# Mutational series of a minibinder against a DUF5615 domain-containing protein

The target was a bacterial DUF5615 domain-containing protein.

Target sequence: MRFLLDANMPRSALALFVQHGHQAEHVNDIGFGDAPDGKIASRARADSAVLVTRDLDFADVRRYPPQIAPGLLVMRIPDDWTAQQIVALLGQFLALDSLVASLPGHLAILDQRQARFRPPLA

Starting binder sequence: MEKNFKTLDDLIKEIKKVYKEKGLNAKKVVKNVRKFYEEVKDDKDIIVYFMVHEYSGKKKYHFGIVFPPDGTFTLLLREAETPPEELKNQ

The predicted pose of the binder on its target:
Amino acid sequence: MRFLLDANMPRSALALFVQHGHQAEHVNDIGFGDAPDGKIASRARADSAVLVTRDLDFADVRRYPPQIAPGLLVMRIPDDWTAQQIVALLGQFLALDSLVASLPGHLAILDQRQARFRPPLA
Amino acid sequence: MEKNFKTLDDLIKEIKKVYKEKGLNAKKVVKNVRKFYEEVKDDKDIIVYFMVHEYSGKKKYHFGIVFPPDGTFTLLLREAETPPEELKNQ
């Protein structure tokens, strides 16, 4: 599966996605580090990539309808989390193949307790 | 492993069985699963009861508990080798 990591994601997470058999790019590596959110979402859609971000603005389904997207993974985590903590939570999510396979067409909001999907999974 | 169950009690029976087979104590996870269910039972989204990881020997186990919209329950398990760095922190 393809992933595009937003600027607020640690670059160290790229290796984690590769270790789980995925392709991943960071917006800073493709010249989108300062791009507006709408352009980042459009680029992810053009690349058939799941957008991974800590920015809750992407959780607005009216602005970013998940049904027409390859998937949106929004982390709802404390602002003071380290890169190591972020990578650890992503690793727990990536270890569960059924959750990862559910990302296309959905918004997933991930925190330490749960992952919630919009629209509801079938 | 992915197993689906029609009732919470059947899910919990399987959690206890798998934990015992892996040499793990299920008391805390069962208590947390029951509490989590009561918090979310009226929500129709799929919900993973926080991704629980357990260590036993050189293995790391990743558990997910899923509440699909059809009112059933799913237990997910993935086994991996414990990274050497994490063996020091168990």

All structures and effects described here are computational predictions, and none was measured experimentally.

## 1. Position 46

Mutating the starting binder from I to S at position 46 raised computed binding. In this binder loop, I46 had only grazed target R116 and F117, whereas S46 packed against R116. Elsewhere, binder H62 gained contact with target L96, while binder M51 left target F93 and binder H53 lost its hydrogen bond to target Q92. A small polar residue may sit more comfortably beside the charged arginine than a branched hydrophobic one. This design became the parent, the basis for further mutation and comparison.

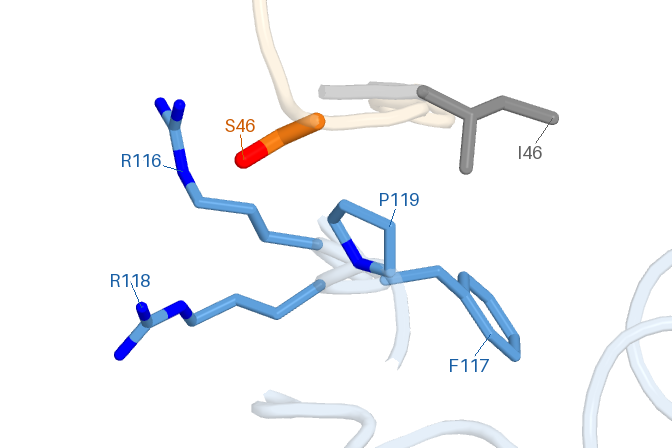
I to S at position 46, with the old binder overlaid on the new pose, the old side chain in gray, the new one in orange and target R116, F117, R118 and P119 in blue. Only one of the repeated predictions is pictured each time, with dashes for its possible hydrogen bonds; only those that persist from model to model count as bonds in the text.

## 2. Position 76

L to K at position 76 was predicted to be strongly deleterious. L76, in the binder's fourth strand, had rested against target S98. The mutant could not be placed reliably on the target, so its contacts are unknown, but partly burying a charge where leucine had been is a plausible cost. The parent was kept.

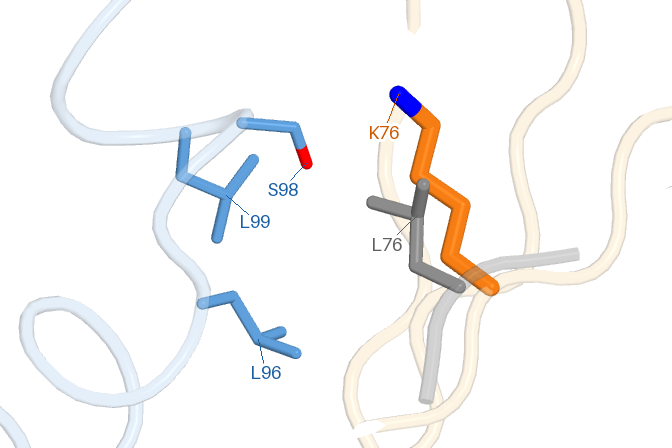
L to K at position 76, with target L96, S98 and L99.

## 3. Positions 36, 46 and 76

Combining F to I at position 36, S to L at position 46 and L to I at position 76 weakened the modelled interaction. Binder F36 and L76 had touched target Q114 and S98, respectively, but neither isoleucine held a stable contact. Binder L46 reached target R118 as well as R116.

The binder also shifted. Its E39 replaced D43 in a salt bridge with target R116 and its M51 met target R113, while hydrogen bonds from binder E2 to target S98 and binder Y49 to target S102 disappeared. The loss could not be assigned to any one mutation, and none was retained.

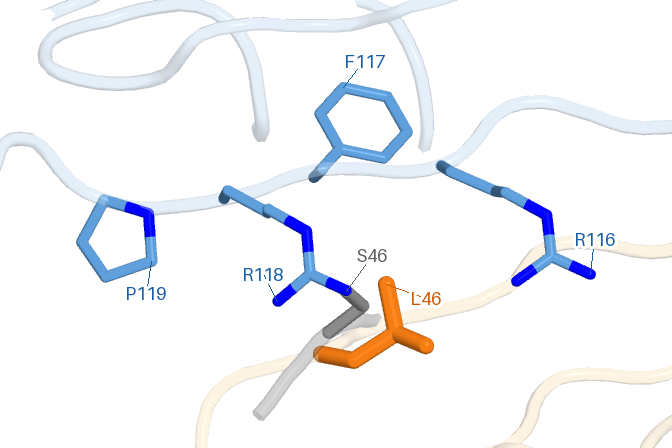
S to L at position 46, with target R116, F117, R118 and P119.

## 4. Position 49

Computed binding went up with Y to A at position 49. Y49, in the binder's second strand, had contacted target S98, L99 and F117 and hydrogen-bonded to S102. Alanine kept only the L99 contact and the backbone hydrogen bond with target A115.

However, binder I47 now packed against target F117, binder M51 regained target F93, and binder H53 again bonded to target Q92. Binder V48 lost target Q114, and binder R78 lost its bond to the target A95 backbone. The bulky tyrosine may have kept neighboring residues from settling against the target, despite its own contacts. This design became the parent.

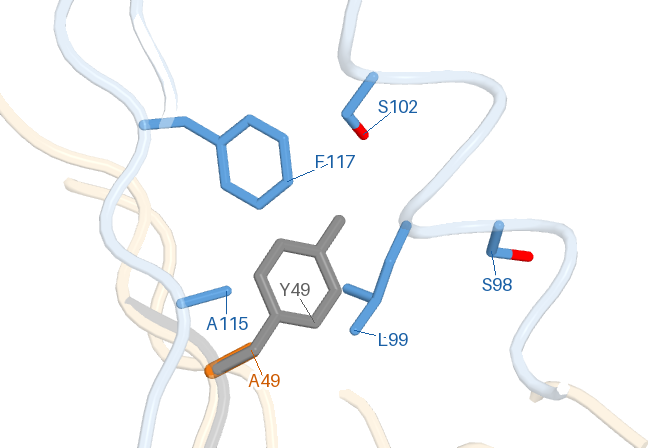
Y to A at position 49, with target S98, L99, S102, A115 and F117.

## 5. Positions 15, 49 and 62

With I to L at position 15, A to Y at position 49 and H to Q at position 62, computed binding fell sharply. Position 15, in the binder's first helix, made no lasting target contact either way. Binder Y49 recovered its earlier contacts, but binder I47, M51 and L76 lost target F117, F93 and L96, respectively. In the third strand, binder Q62 kept target A95 but gave up the histidine's contacts with Q92 and L96.

Design 4 suggested that restoring tyrosine contributed, although the other mutations may have added to the loss. The parent was unchanged.

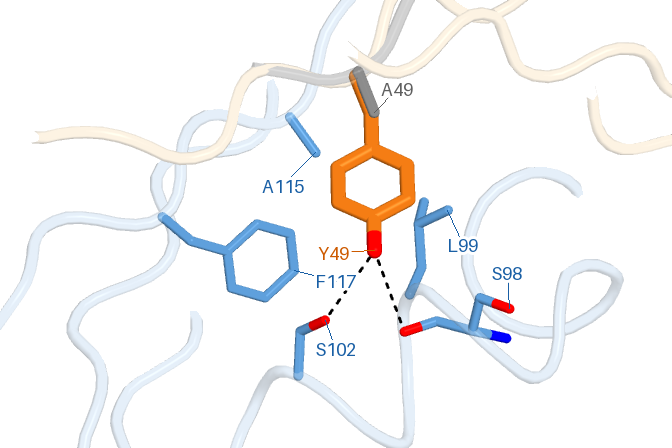
A to Y at position 49, with target S98, L99, S102, A115 and F117.

## 6. Position 50

F to M at position 50 was predicted to be neutral. F50, in the binder's second strand, had lain against target R113, which methionine only brushed. The aromatic contact therefore appeared to contribute little. The parent kept F50.

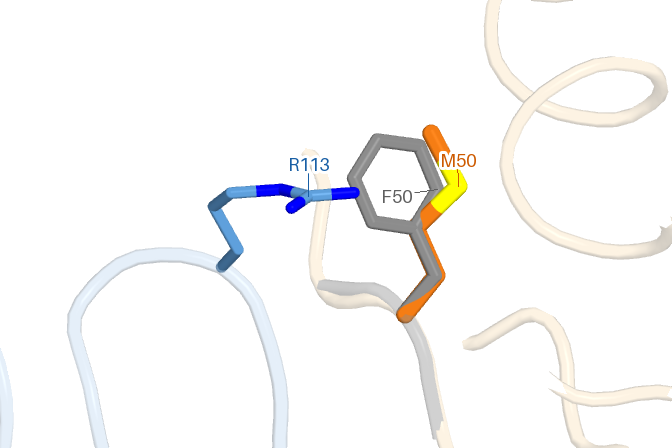
F to M at position 50, with target R113.

## 7. Position 53

The modelled interaction was essentially unchanged by H to E at position 53. This second-strand binder residue still packed against target Q92 but no longer hydrogen-bonded to it. Such a bond may offer little net gain when water can satisfy the same groups. The mutation was not carried forward.

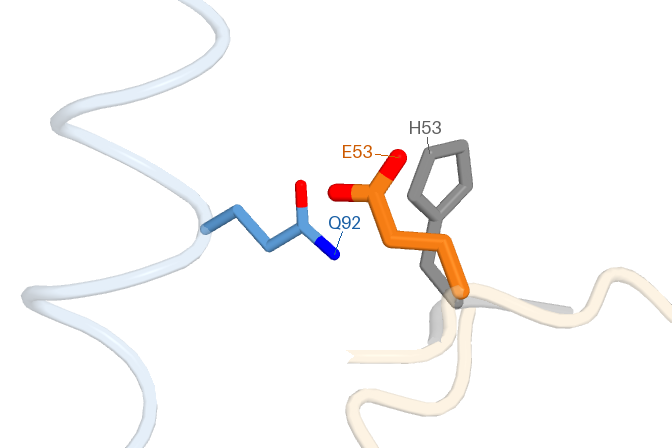
H to E at position 53, with target Q92.

## 8. Position 36

F to M at position 36 left computed binding about the same. F36, in the binder's second helix, had leaned on target Q114, whereas methionine found no consistent partner. Packing a ring against this polar side chain seemed dispensable. The parent was retained.

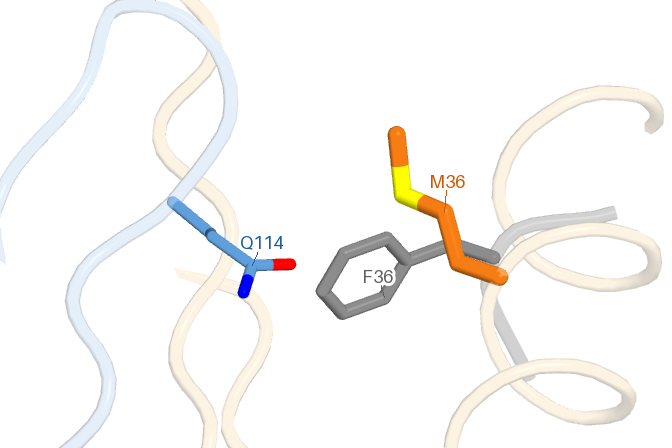
F to M at position 36, with target Q114.

## 9. Position 78

R to H at position 78 had a neutral predicted effect. In the binder's fourth strand, histidine preserved the contact with target A95 but lost the salt bridge to target D97. Surface salt bridges often barely repay the cost of shedding water, which could explain the tolerance. R78 stayed in the parent.

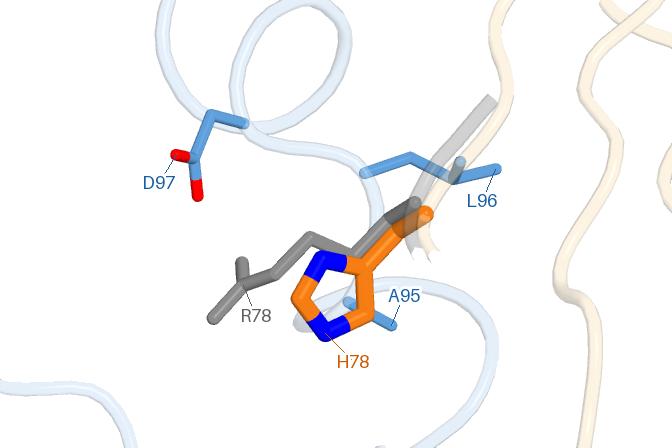
R to H at position 78, with target A95, L96 and D97.

## 10. Position 47

The modelled interaction became stronger with I to S at position 47. This second-strand binder residue kept its backbone hydrogen bond with target F117 but traded packing against F117 for contacts with target P120 and L121, including a hydrogen bond to the L121 backbone. Binder V48, M51 and P69 gained contacts with target Q114, L96 and P120, respectively, while binder L76 lost target L96.

Serine's small size and hydroxyl group probably suited a close approach to the target's terminal loop. This design became the parent.

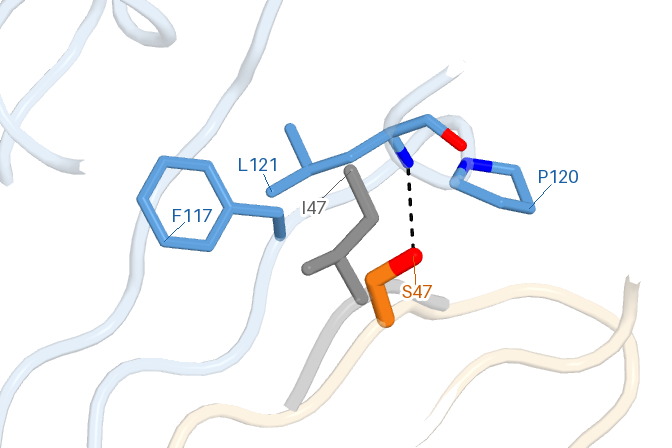
I to S at position 47, with target F117, P120 and L121.

## 11. Position 51

Computed binding held level after M to I at position 51. Binder M51 had contacted target F93, L96, L110 and Q114, whereas isoleucine contacted L96 and L99. Both made the backbone hydrogen bond with target R113. This largely hydrophobic patch apparently accepted either nonpolar shape with the strand pairing intact. The parent kept M51.

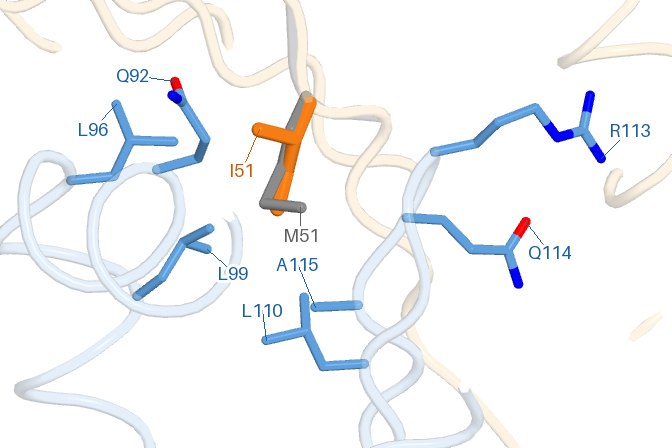
M to I at position 51, with target residues including L96, L99, L110, R113 and Q114.

## 12. Position 2

E to Q at position 2 was predicted to make no appreciable difference. From the binder's first strand, both side chains hydrogen-bonded to target S98, suggesting that the contact did not require a negative charge. The mutation was not adopted.

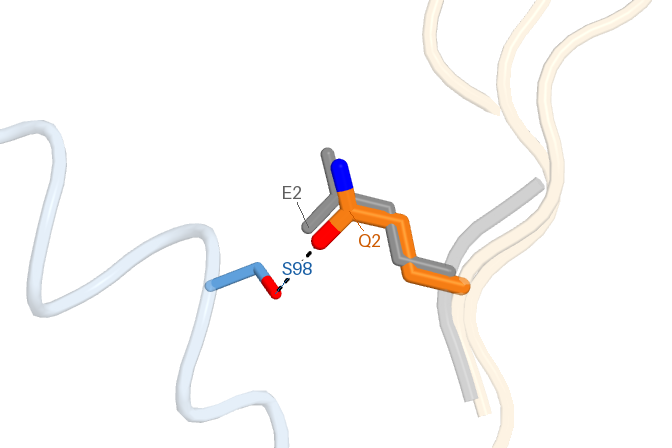
E to Q at position 2, with target S98.

## 13. Positions 39, 76 and 78

Together, E to D at position 39, L to M at position 76 and R to V at position 78 left the modelled interaction about as strong as before. The shorter D39, in the binder's second helix, lost the salt bridge to target R113. Binder V78 only skimmed target A95 and D97, losing the arginine's hydrogen bond and salt bridge. Binder M76 maintained packing against target S98 and L99.

These salt bridges appeared dispensable, although compensation among the mutations could not be excluded. The parent was kept.

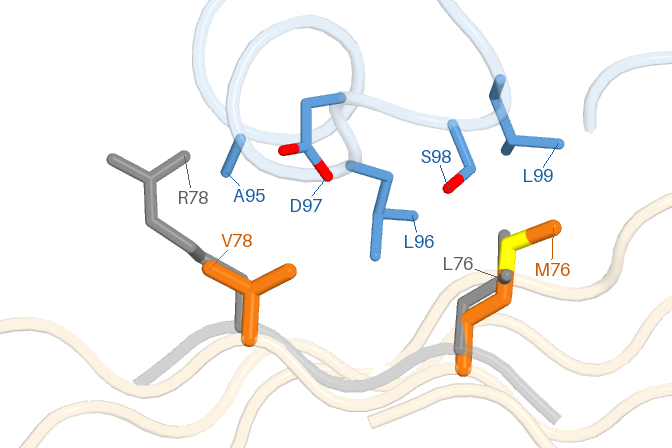
L to M at position 76 and R to V at position 78, with target A95, L96, D97, S98 and L99.

## 14. Positions 47, 50 and 76

The design carrying S to V at position 47, F to Y at position 50 and L to K at position 76 showed a large drop in computed binding. Binder V47 kept the backbone pairing and packing but, lacking a hydroxyl, lost the bond to target L121. Binder Y50 made fuller contact with target R113. Binder K76 still lay against target S98 and L99 and hydrogen-bonded to S98, while binder E2 lost its bond to that serine.

Given design 2, a lysine charge beside hydrophobic target L99 was the likeliest cause, though the other mutations may have contributed. The design was discarded.

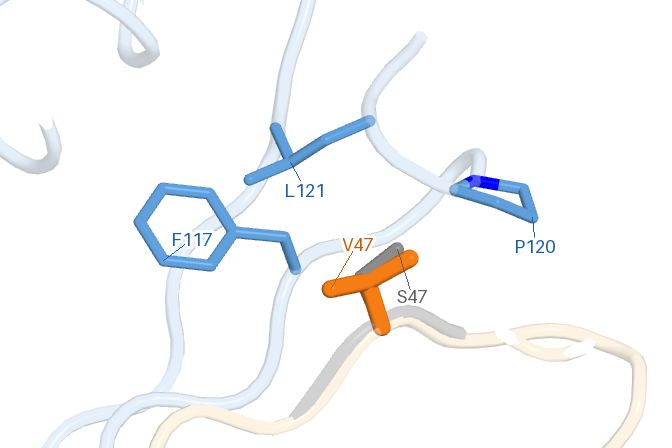
S to V at position 47, with target F117, P120 and L121.

## 15. Positions 36, 50 and 53

The combination of F to K at position 36, F to M at position 50 and H to V at position 53 was predicted to be beneficial. Binder K36 replaced ring packing against target R113 and Q114 with a hydrogen bond to Q114. Binder V53 packed against target Q92, which histidine had scarcely reached in this parent, and binder M50 remained peripheral. Binder S46 gained a hydrogen bond to target R116, while binder E39 lost its salt bridge to target R113 and binder M51 lost target L96.

A polar partner for target Q114 and a strand-favoring valine could each have helped. M50 alone had been neutral in design 6, but the contributions here were not separated. This design became the parent.

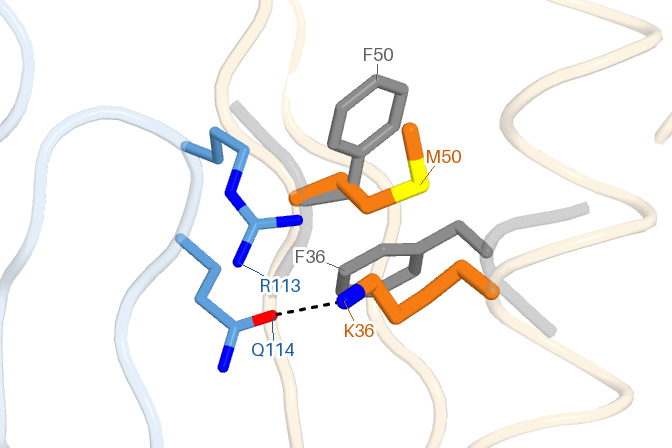
F to K at position 36 and F to M at position 50, with target R113 and Q114.

## 16. Position 49

A to S at position 49 did not noticeably alter computed binding. Like alanine, binder S49 touched target L99 and paired with the target A115 backbone, consistent with small size being the main requirement here. The parent kept A49.

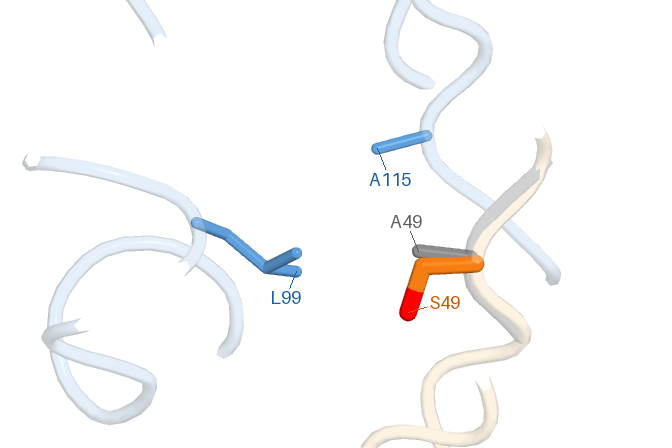
A to S at position 49, with target L99 and A115.

## 17. Position 45

The prediction for D to M at position 45 was neutral. Either residue in this binder loop made only glancing contact with target F117, R118, P119 and P120, which probably explained why such different chemistry mattered so little. The mutation was not retained.

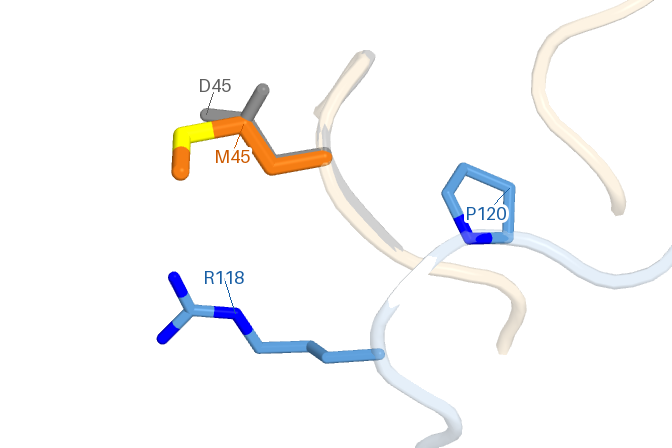
D to M at position 45, with target R118 and P120.

## Final design and target preferences

Design 15 ranked best overall, with a confidently modelled interface and far better computed binding than the starting binder. It differed from the start by carrying K36, S46, S47, A49, M50 and V53.

Final binder sequence: MEKNFKTLDDLIKEIKKVYKEKGLNAKKVVKNVRKKYEEVKDDKDSSVAMMVVEYSGKKKYHFGIVFPPDGTFTLLLREAETPPEELKNQ

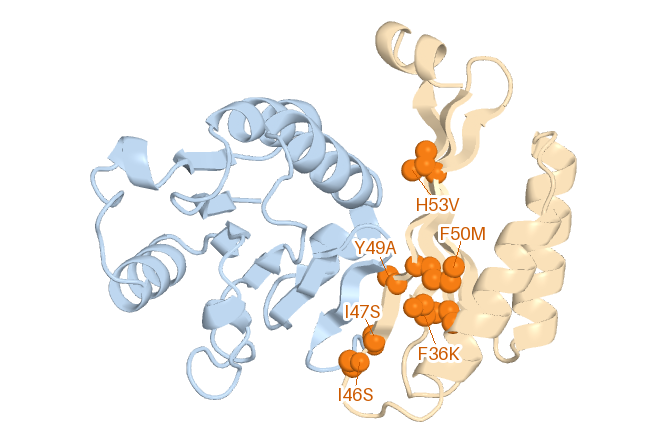
The final complex, with the target in pale blue, the binder in pale orange and side chains that differ from the start as orange spheres.

The predictions favored a binder whose second strand paired with the target's strand, through backbone hydrogen bonds from binder positions 47, 49 and 51 to target F117, A115 and R113. Small side chains suited much of this stretch: serine at 46 beside target R116, serine at 47 for the target L121 backbone, and alanine or serine at 49 against target L99. Nonpolar residues suited the adjoining helical surface, with methionine or isoleucine at binder position 51 and leucine or methionine at 76.

Binder H62 against target A95 and L96, K36 against target Q114 and V53 against target Q92 also belonged to the favored arrangement, although their support came only from combined mutations. Binder positions 2, 39, 45, 50 and 78 showed tolerance to substitution, even where a salt bridge was lost. The predictions argued most clearly against lysine at 76, and also against tyrosine at 49 and branched hydrophobic residues at 46 and 47.